# Interface substitutions in a minibinder against a Variovorax DUF1488 protein

The target is a DUF1488 family protein from Variovorax, and the sequence used here may be a single domain of it.

Target sequence: MTEAIYCFDTATVRFAIYPDGPEGDRVVAEISEDPLRDLFGADGGGDTLVAAYQAHRATIDALALERHHEAPCHPVLLETHDFEMAGAHAD

The site spans several β-strands and their adjoining loops, along with the start of a helix. An 88-residue minibinder faces it with helix 1, helix 2 and the loop between them.

Starting binder: HINRRRFREVLRRLFSSFRGAPSLRPEDQTDRELFANVRGYLRDHGVTGVPDVVLARGAAQIRRILAGEETDVERAVRDVDRALRRAA

The predicted pose of the binder on its target:
């Protein structure tokens, strides 16, 4: 049961966000396996990475949306530093 | 040597994941990415040694599933399994 897939070529989980709500435009985003393992508890292959995304979907989708709004013409690819900076007291 | 029951089981899971992802479209994936996904997912689940022609057939079925041209996962699995039988 997935709204997301693991992409073996890039070692990412690919998912979609809807900046204007579910009836609006679809934006494809990706999150690297590194934050999924390091921050969100993935401990195996691609199925576990997708499961980690699903379990933390609210947090991950929210950050992807922020990145999209900051740079609408750029692809969204979340790396570990995106979460460290988002959660860091030194912004 | 390829365990064909395992091969079919793993393909079924893979194809079902693409069928169940309505936000993903055929244009979101290149042929190279789809090929890599078939190979990588099989390897992750212990299925190695699959000929490239069969992996490519699997990628083609994923593209058909994403495009809505194939709605029956079991038929897609049977098609790729048939290709494996012919290649073996």
């Amino acid at each position: 049961m997935t709204e997301a897939i693991y992409c073996f070529d890039t070692a990412t989980v690919r998912f979609a966000i809807y900046p204007d709500g579910p009836e609006g435009d679809r934006v494809v985003a990706e999150i690297s396996e590194d934050p999924l393992r390091d921050l969100f508890g993935a401990d195996g292959g691609g199925d576990t990475l997708v499961a980690a995304y699903q379990a933390h979907r609210a947090t991950i989708d929210a950050l992807a949306l922020e990145r999209h709004h900051e740079a609408p013409c750029h692809p969204v690819l979340l790396e570990t530093h995106d979460f460290e900076m988002a959660g860091a007291h030194a912004d | 040597h390829i365990n064909r029951r395992r091969f079919r089981e793993v393909l079924r899971r893979l194809f079902s994941s693409f069928r169940g992802a309505p936000s993903l479209r055929p244009e979101d994936q290149t042929d190279r990415e789809l090929f890599a996904n078939v190979r990588g997912y099989l390897r992750d689940h212990g299925v190695t040694g699959v000929p490239d022609v069969v992996l490519a057939r699997g990628a083609a079925q994923i593209r058909r599933i994403l495009a809505g041209e194939e709605t029956d996962v079991e038929r897609a699995v049977r098609d790729v399994d048939r290709a494996l039988r012919r290649a073996a």

Binder helix 1 meets target I5 and D47, the loop lies over target I5, R14 and R26, and helix 2 runs past target F8 and D9. All structures and binding outcomes here are computed, and none has been tested by experiment. Each candidate is made from, and compared with, the best design so far, called the incumbent.

## The binder loop at target R14 and R26

The short version for D28S, in the binder loop: far worse predicted binding. In the incumbent, D28 forms a salt bridge with target R26 and a backbone hydrogen bond to target R14. The candidate has no reliable modelled position on the target, so the serine's contacts are unknown. Serine lacks the negative charge, which suggests that the pairing with target R26 helps anchor the loop.

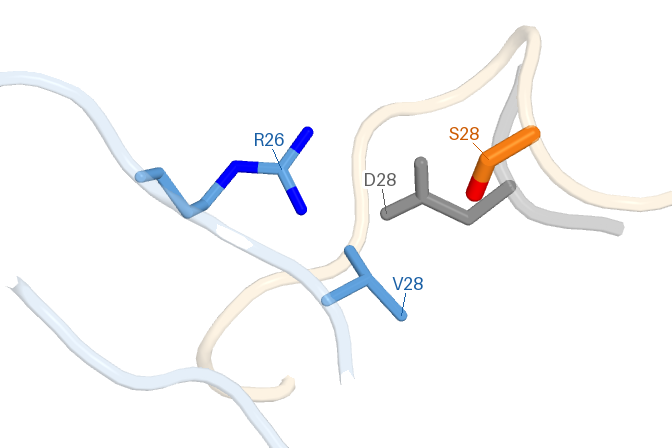
D28S is laid onto the incumbent's pose near target R26 and V28, with the old side chain in gray, the new one in orange and target residues in blue. Only one of the repeated predictions is pictured each time, with dashes for its possible hydrogen bonds; the description keeps to bonds found in a majority of the models.

## Helix 2 along target F8 and D9

For N37M, in the middle of helix 2, the call is that predicted binding is sharply down. Binder N37 hydrogen bonds to the backbone of target Y6 and F8 and rests against F8. The methionine candidate cannot be placed with confidence. Exposed backbone needs polar partners, and the loss of the asparagine amide is a plausible cause.

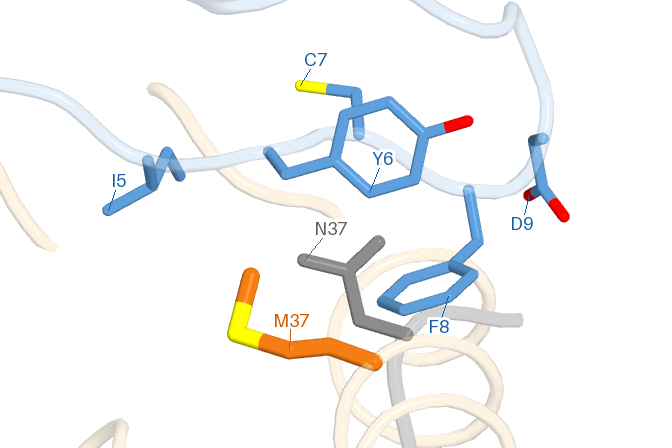
N37M is shown beside the target stretch from I5 to D9.

With G40D, one turn further along, the binder is expected to hold the target much less avidly. Binder G40 only grazes target F8, and no dependable complex emerges with aspartate. Glycine may leave room for the helix to approach the aromatic ring, where a carboxylate would add both bulk and charge.

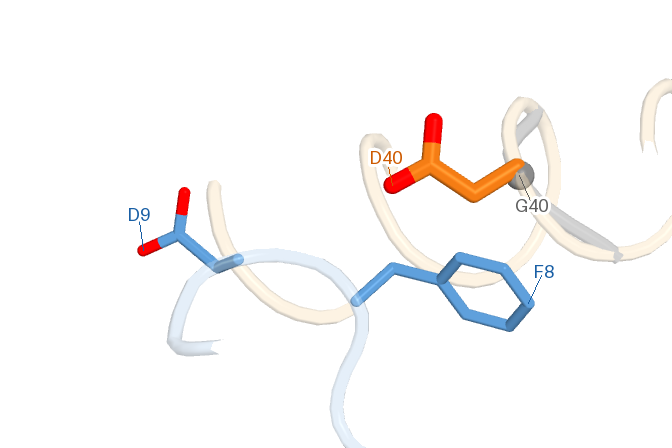
G40D is overlaid on the incumbent's pose next to target F8 and D9.

The short version for D44P, late in helix 2: predicted binding is much weaker. Binder D44 lies against target F8, while the proline candidate's placement is uncertain. Proline has no backbone NH to donate to a helical hydrogen bond, so it may distort this end of the helix.

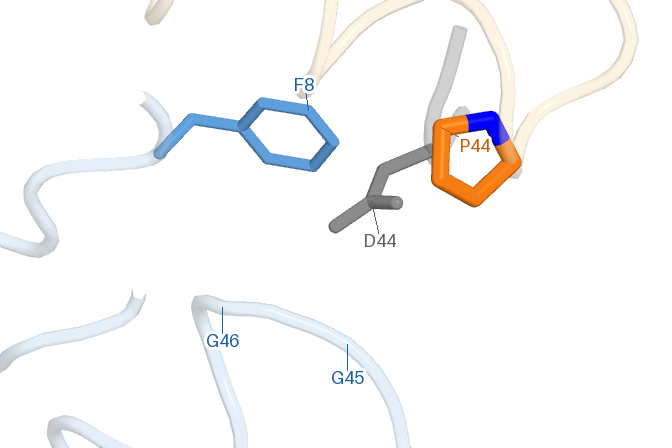
D44P appears with target F8, G45 and G46.

The call for E33R, early in helix 2, is a steep drop in predicted binding. Binder E33 forms a salt bridge with target R14, although it also touches the similarly charged target D9. The candidate gives no trustworthy arrangement to inspect. Reversing the charge should suit target D9 and repel R14, so the result suggests that the R14 pairing matters more.

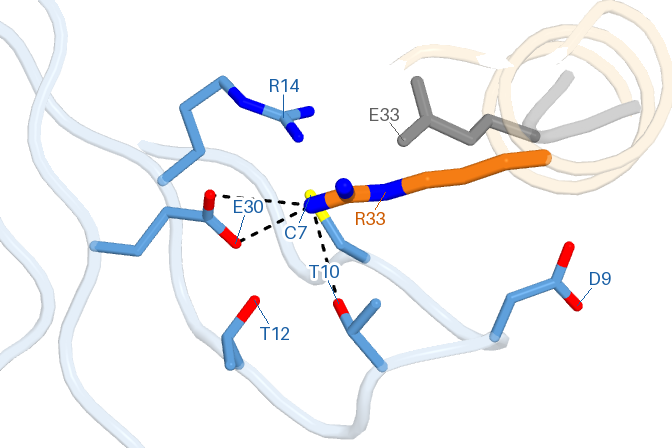
E33R is drawn among target residues including D9, R14 and E30.

With Y41W, the binder is predicted to bind less avidly. On helix 2, Y41 lies against target F8 and D47 and hydrogen bonds to D47. Tryptophan remains aromatic but is larger and lacks the hydroxyl. That difference could explain the decline, although the candidate's binding geometry is unresolved.

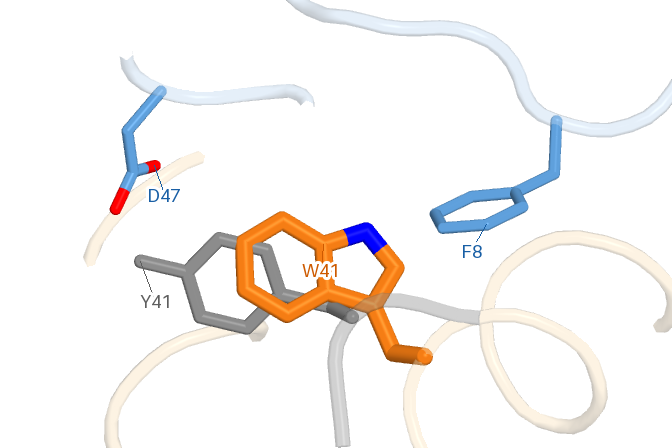
Y41W is shown with target F8 and D47.

## Contacts around target I5 and D47

In short, pairing L24W in the loop with N37F in helix 2 is expected to make binding far worse. Binder L24 nestles against target I5 and R14, and binder N37 supplies the hydrogen bonds to the target backbone. No reliable complex is obtained with the larger aromatic residues. Tryptophan may crowd the loop and phenylalanine cannot replace the amide's bonds, but their effects cannot be separated here.

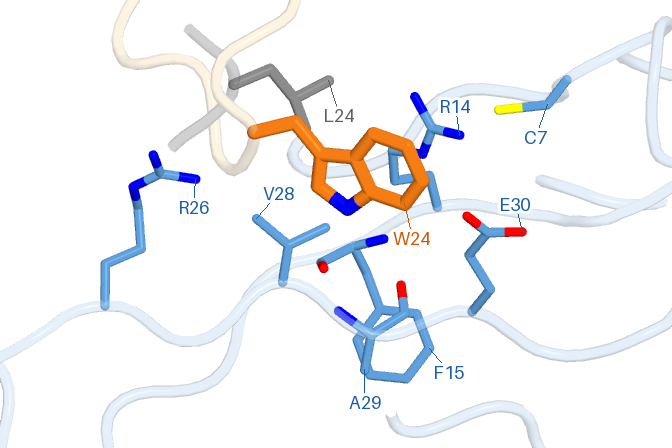
L24W is superimposed on the incumbent's pose near target residues including R14, F15 and R26.

For R13H, in helix 1, the call is that predicted binding is down. Binder R13 forms a salt bridge with target D47, and the histidine candidate is not confidently positioned. Histidine is shorter and mostly uncharged at neutral pH, so it probably cannot maintain that pairing. The starting design remains the incumbent.

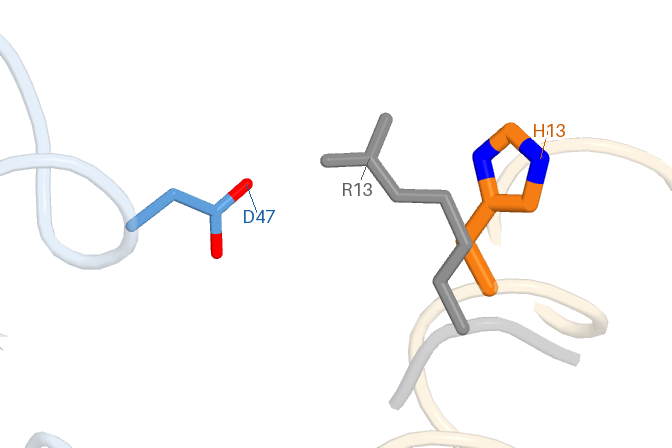
R13H is shown with target D47.

## The end of helix 2

With D44E, the binder is predicted to bind the target far more avidly. The aspartate contacts only target F8. Glutamate keeps that contact, reaches target G45 and hydrogen bonds to the backbone of target G46. Because the charge is unchanged, the gain probably comes from the extra methylene, which lets the carboxylate reach the start of a target helix, where backbone NH groups are often available. This candidate becomes the incumbent.

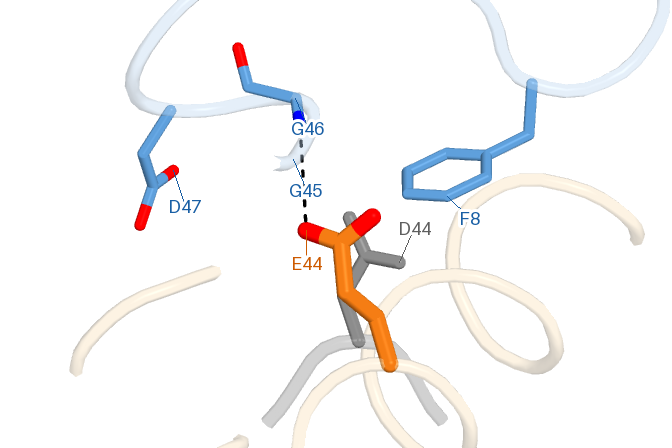
D44E appears alongside target F8, G45, G46 and D47.

## The binder loop over the target strands

The short version for L24I with R25K, both in the loop: better predicted binding. In the incumbent, L24 contacts target A4, I5, R14 and F15. Isoleucine retains all but A4, which binder A21 now touches. Binder R25 presses against target R26, bringing like charges together, whereas lysine keeps the contact without that close approach of charges.

Reduced repulsion and a better-fitting loop are both plausible, and neither substitution can be credited alone. Both are carried forward with D44E.

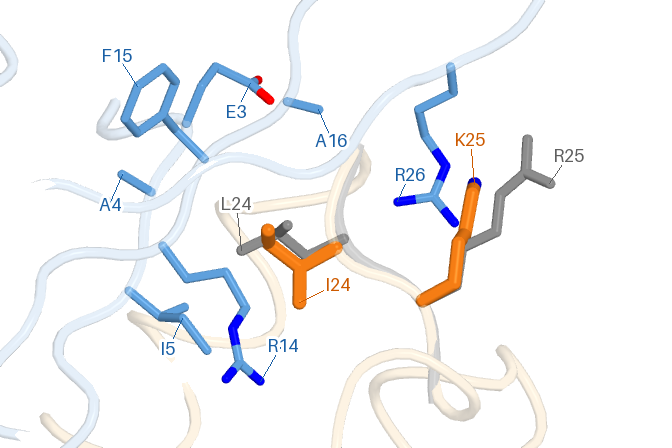
L24I and R25K are shown with target residues including A4, I5, R14, F15 and R26.

## The binder face around target F8 and I5

The call for Y41H is that predicted binding falls steeply. Histidine only brushes target Y6 and F8, giving up the tyrosine's packing and its hydrogen bond to target D47. Elsewhere, binder Q29 loses its hydrogen bond to target R14, and binder N37 no longer rests on target F8. The smaller ring appears unable to span the gap between target F8 and D47.

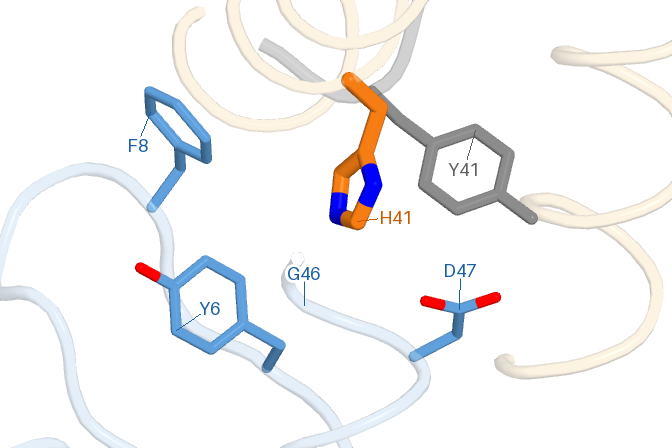
Y41H is drawn with target Y6, F8, G46 and D47.

With A36T, in helix 2, the binder is expected to bind about as it did before. Alanine touches target D9, and threonine touches both D9 and F8. The added contact brings no evident benefit, and the contacts do not show why. The incumbent keeps A36.

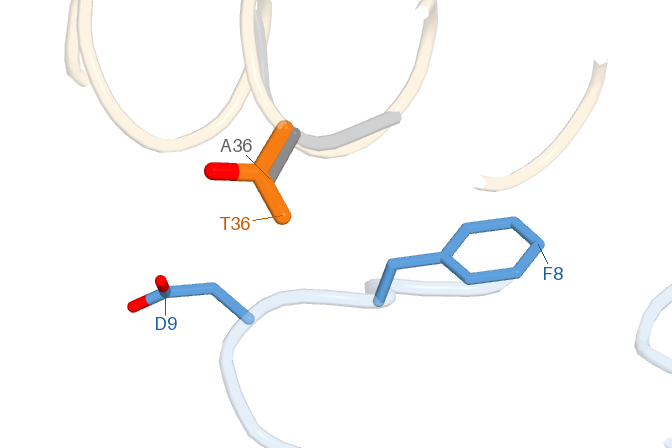
A36T is shown beside target F8 and D9.

In brief, F18S in helix 1 together with E44P in helix 2 gives far worse predicted binding. Binder F18 covers target I5, while binder E44 engages target F8, G45 and the G46 backbone. The candidate has no credible bound arrangement. Serine removes a hydrophobic surface, and proline removes the carboxylate and may strain the helix. The earlier D44P result makes proline a suspect, but the cost of F18S alone is unknown.

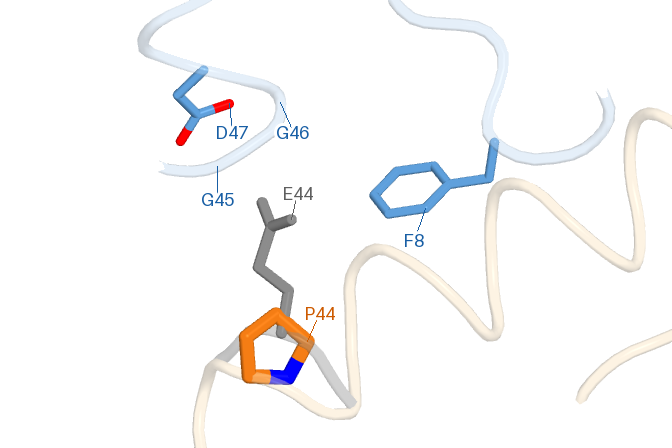
E44P is laid onto the incumbent's pose near target F8, G45, G46 and D47.

## The binder loop beside target R26

For K25E, the call is that predicted binding is down by a wide margin. Glutamate keeps the lysine's contact with target R26 and adds a salt bridge to it, which looks favorable locally. However, binder A21 and P22 lose their contacts with target A4 and E3, respectively. Binder Q29 also trades its hydrogen bond to target R14 for contact with target I5. The new charge pair may draw the loop into a position that fits less well overall, and K25 is retained.

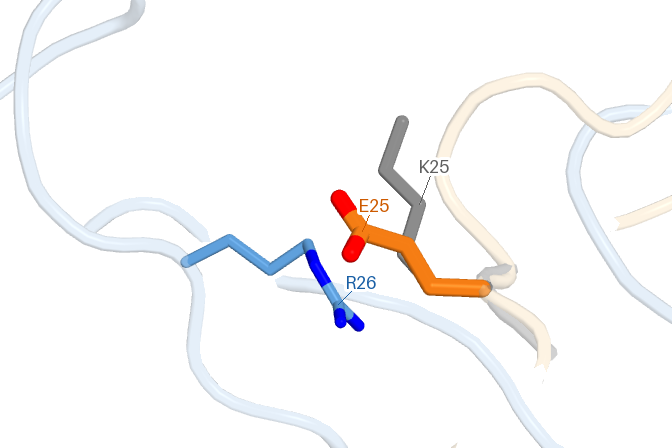
K25E is shown with target R26.

## Helix 1 near target I5 and D47

With S17N, the binder is predicted to bind more avidly. Binder S17 makes only glancing contact with target I5, whereas asparagine hydrogen bonds to target D47. The longer side chain probably brings a donor within reach of this carboxylate, which binder R13 and Y41 also engage. S17N joins D44E, L24I and R25K in the incumbent.

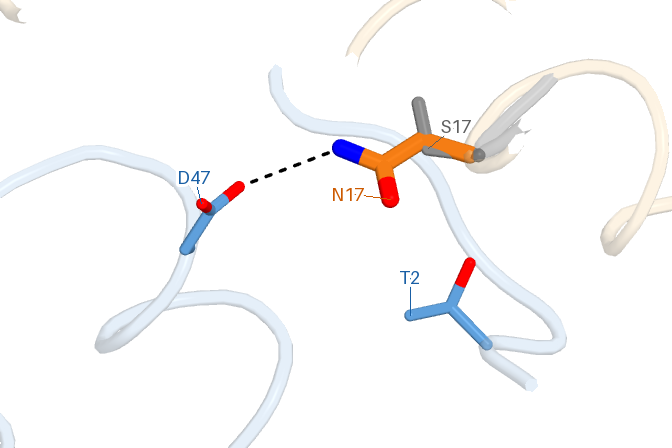
S17N appears with target T2 and D47.

## The polar contacts of helix 2

The short version for N37T: far worse predicted binding. Threonine still touches target F8, but the hydrogen bonds to the backbone of target Y6 and F8 are gone. Taken with N37M, this suggests that the position needs the reach and geometry of the asparagine amide, which neither a hydrophobic chain nor a short hydroxyl reproduces.

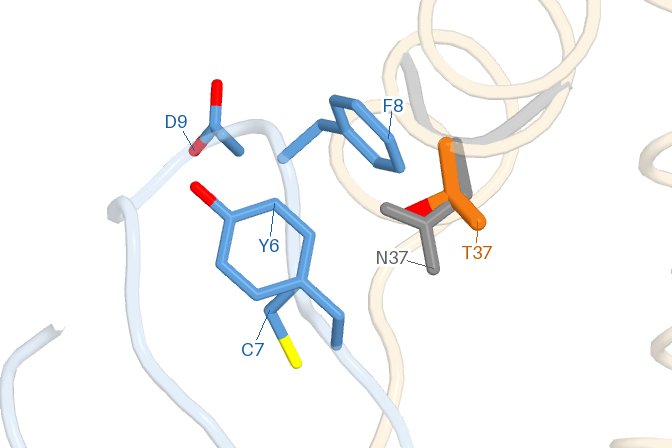
N37T is drawn beside target Y6, C7, F8 and D9.

The call for Y41W, now made on the current incumbent, is a large fall in predicted binding. Tryptophan lies against target F8, G46 and D47 but lacks the tyrosine's hydrogen bond to D47. Histidine loses the same bond, so the position appears to need both a ring and a well-placed hydroxyl.

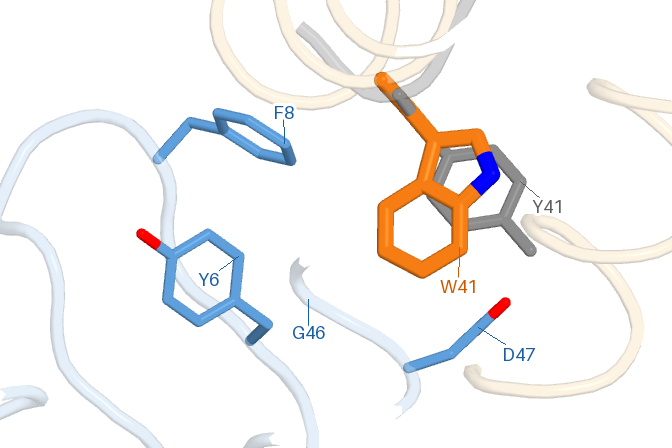
Y41W is shown among target Y6, F8, G46 and D47.

With E33R, also repeated on the current incumbent, the binder is expected to bind less avidly. Arginine forms salt bridges with target D9 and E30, hydrogen bonds to target T10 and touches target C7 and D9. It also replaces the glutamate's salt bridge to target R14 with a like-charge encounter, and binder Q29 loses its hydrogen bond to that same residue. The disruption around target R14 seems to outweigh the new contacts.

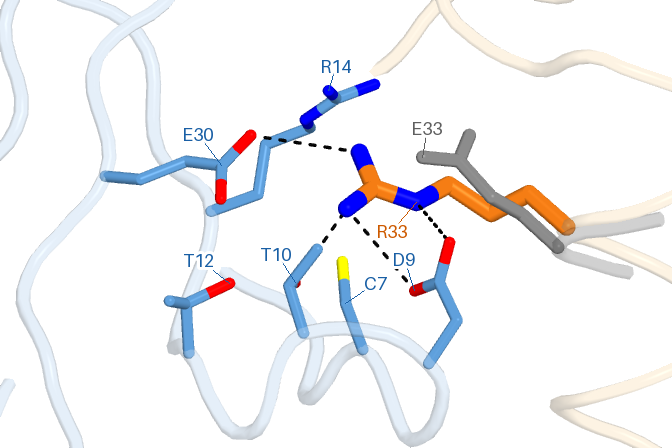
E33R appears with target residues including C7, D9, T10, R14 and E30.

## The whole interface

The best design overall carries S17N, L24I, R25K and D44E. Its interface is modelled with confidence, and its predicted binding is far better than that of the starting design.

Final binder: HINRRRFREVLRRLFSNFRGAPSIKPEDQTDRELFANVRGYLREHGVTGVPDVVLARGAAQIRRILAGEETDVERAVRDVDRALRRAA

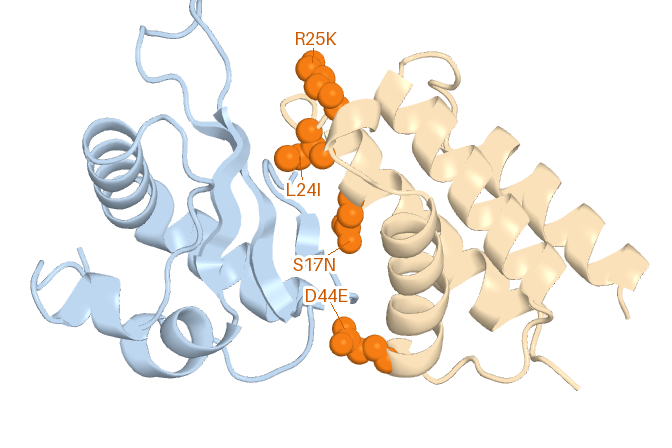
The final complex shows the target in pale blue and the binder in pale orange, with side chains that differ from the start as orange spheres.

The predictions favor a binder whose helix 2 surrounds target F8 while making precise polar contacts. That means asparagine at 37 for the target Y6 and F8 backbone, tyrosine at 41 for target D47, and glutamate at 44 to reach the target G46 backbone. Glycine is preferred to aspartate at binder position 40, and position 36 accepts alanine or threonine. On helix 1, R13 and N17 give target D47 a positive charge and a hydrogen bond donor.

Across the strands, the predictions favor acidic binder residues at 28 and 33, paired with target R26 and R14, respectively. Binder F18 and I24 provide hydrophobic cover for target I5, although neither position is varied alone, and lysine is favored at 25 alongside I24. The changes to avoid are proline in helix 2, histidine at 13, charge reversal at 25 or 33, and replacements at 37 or 41 that keep the packing but lose the hydrogen bonds.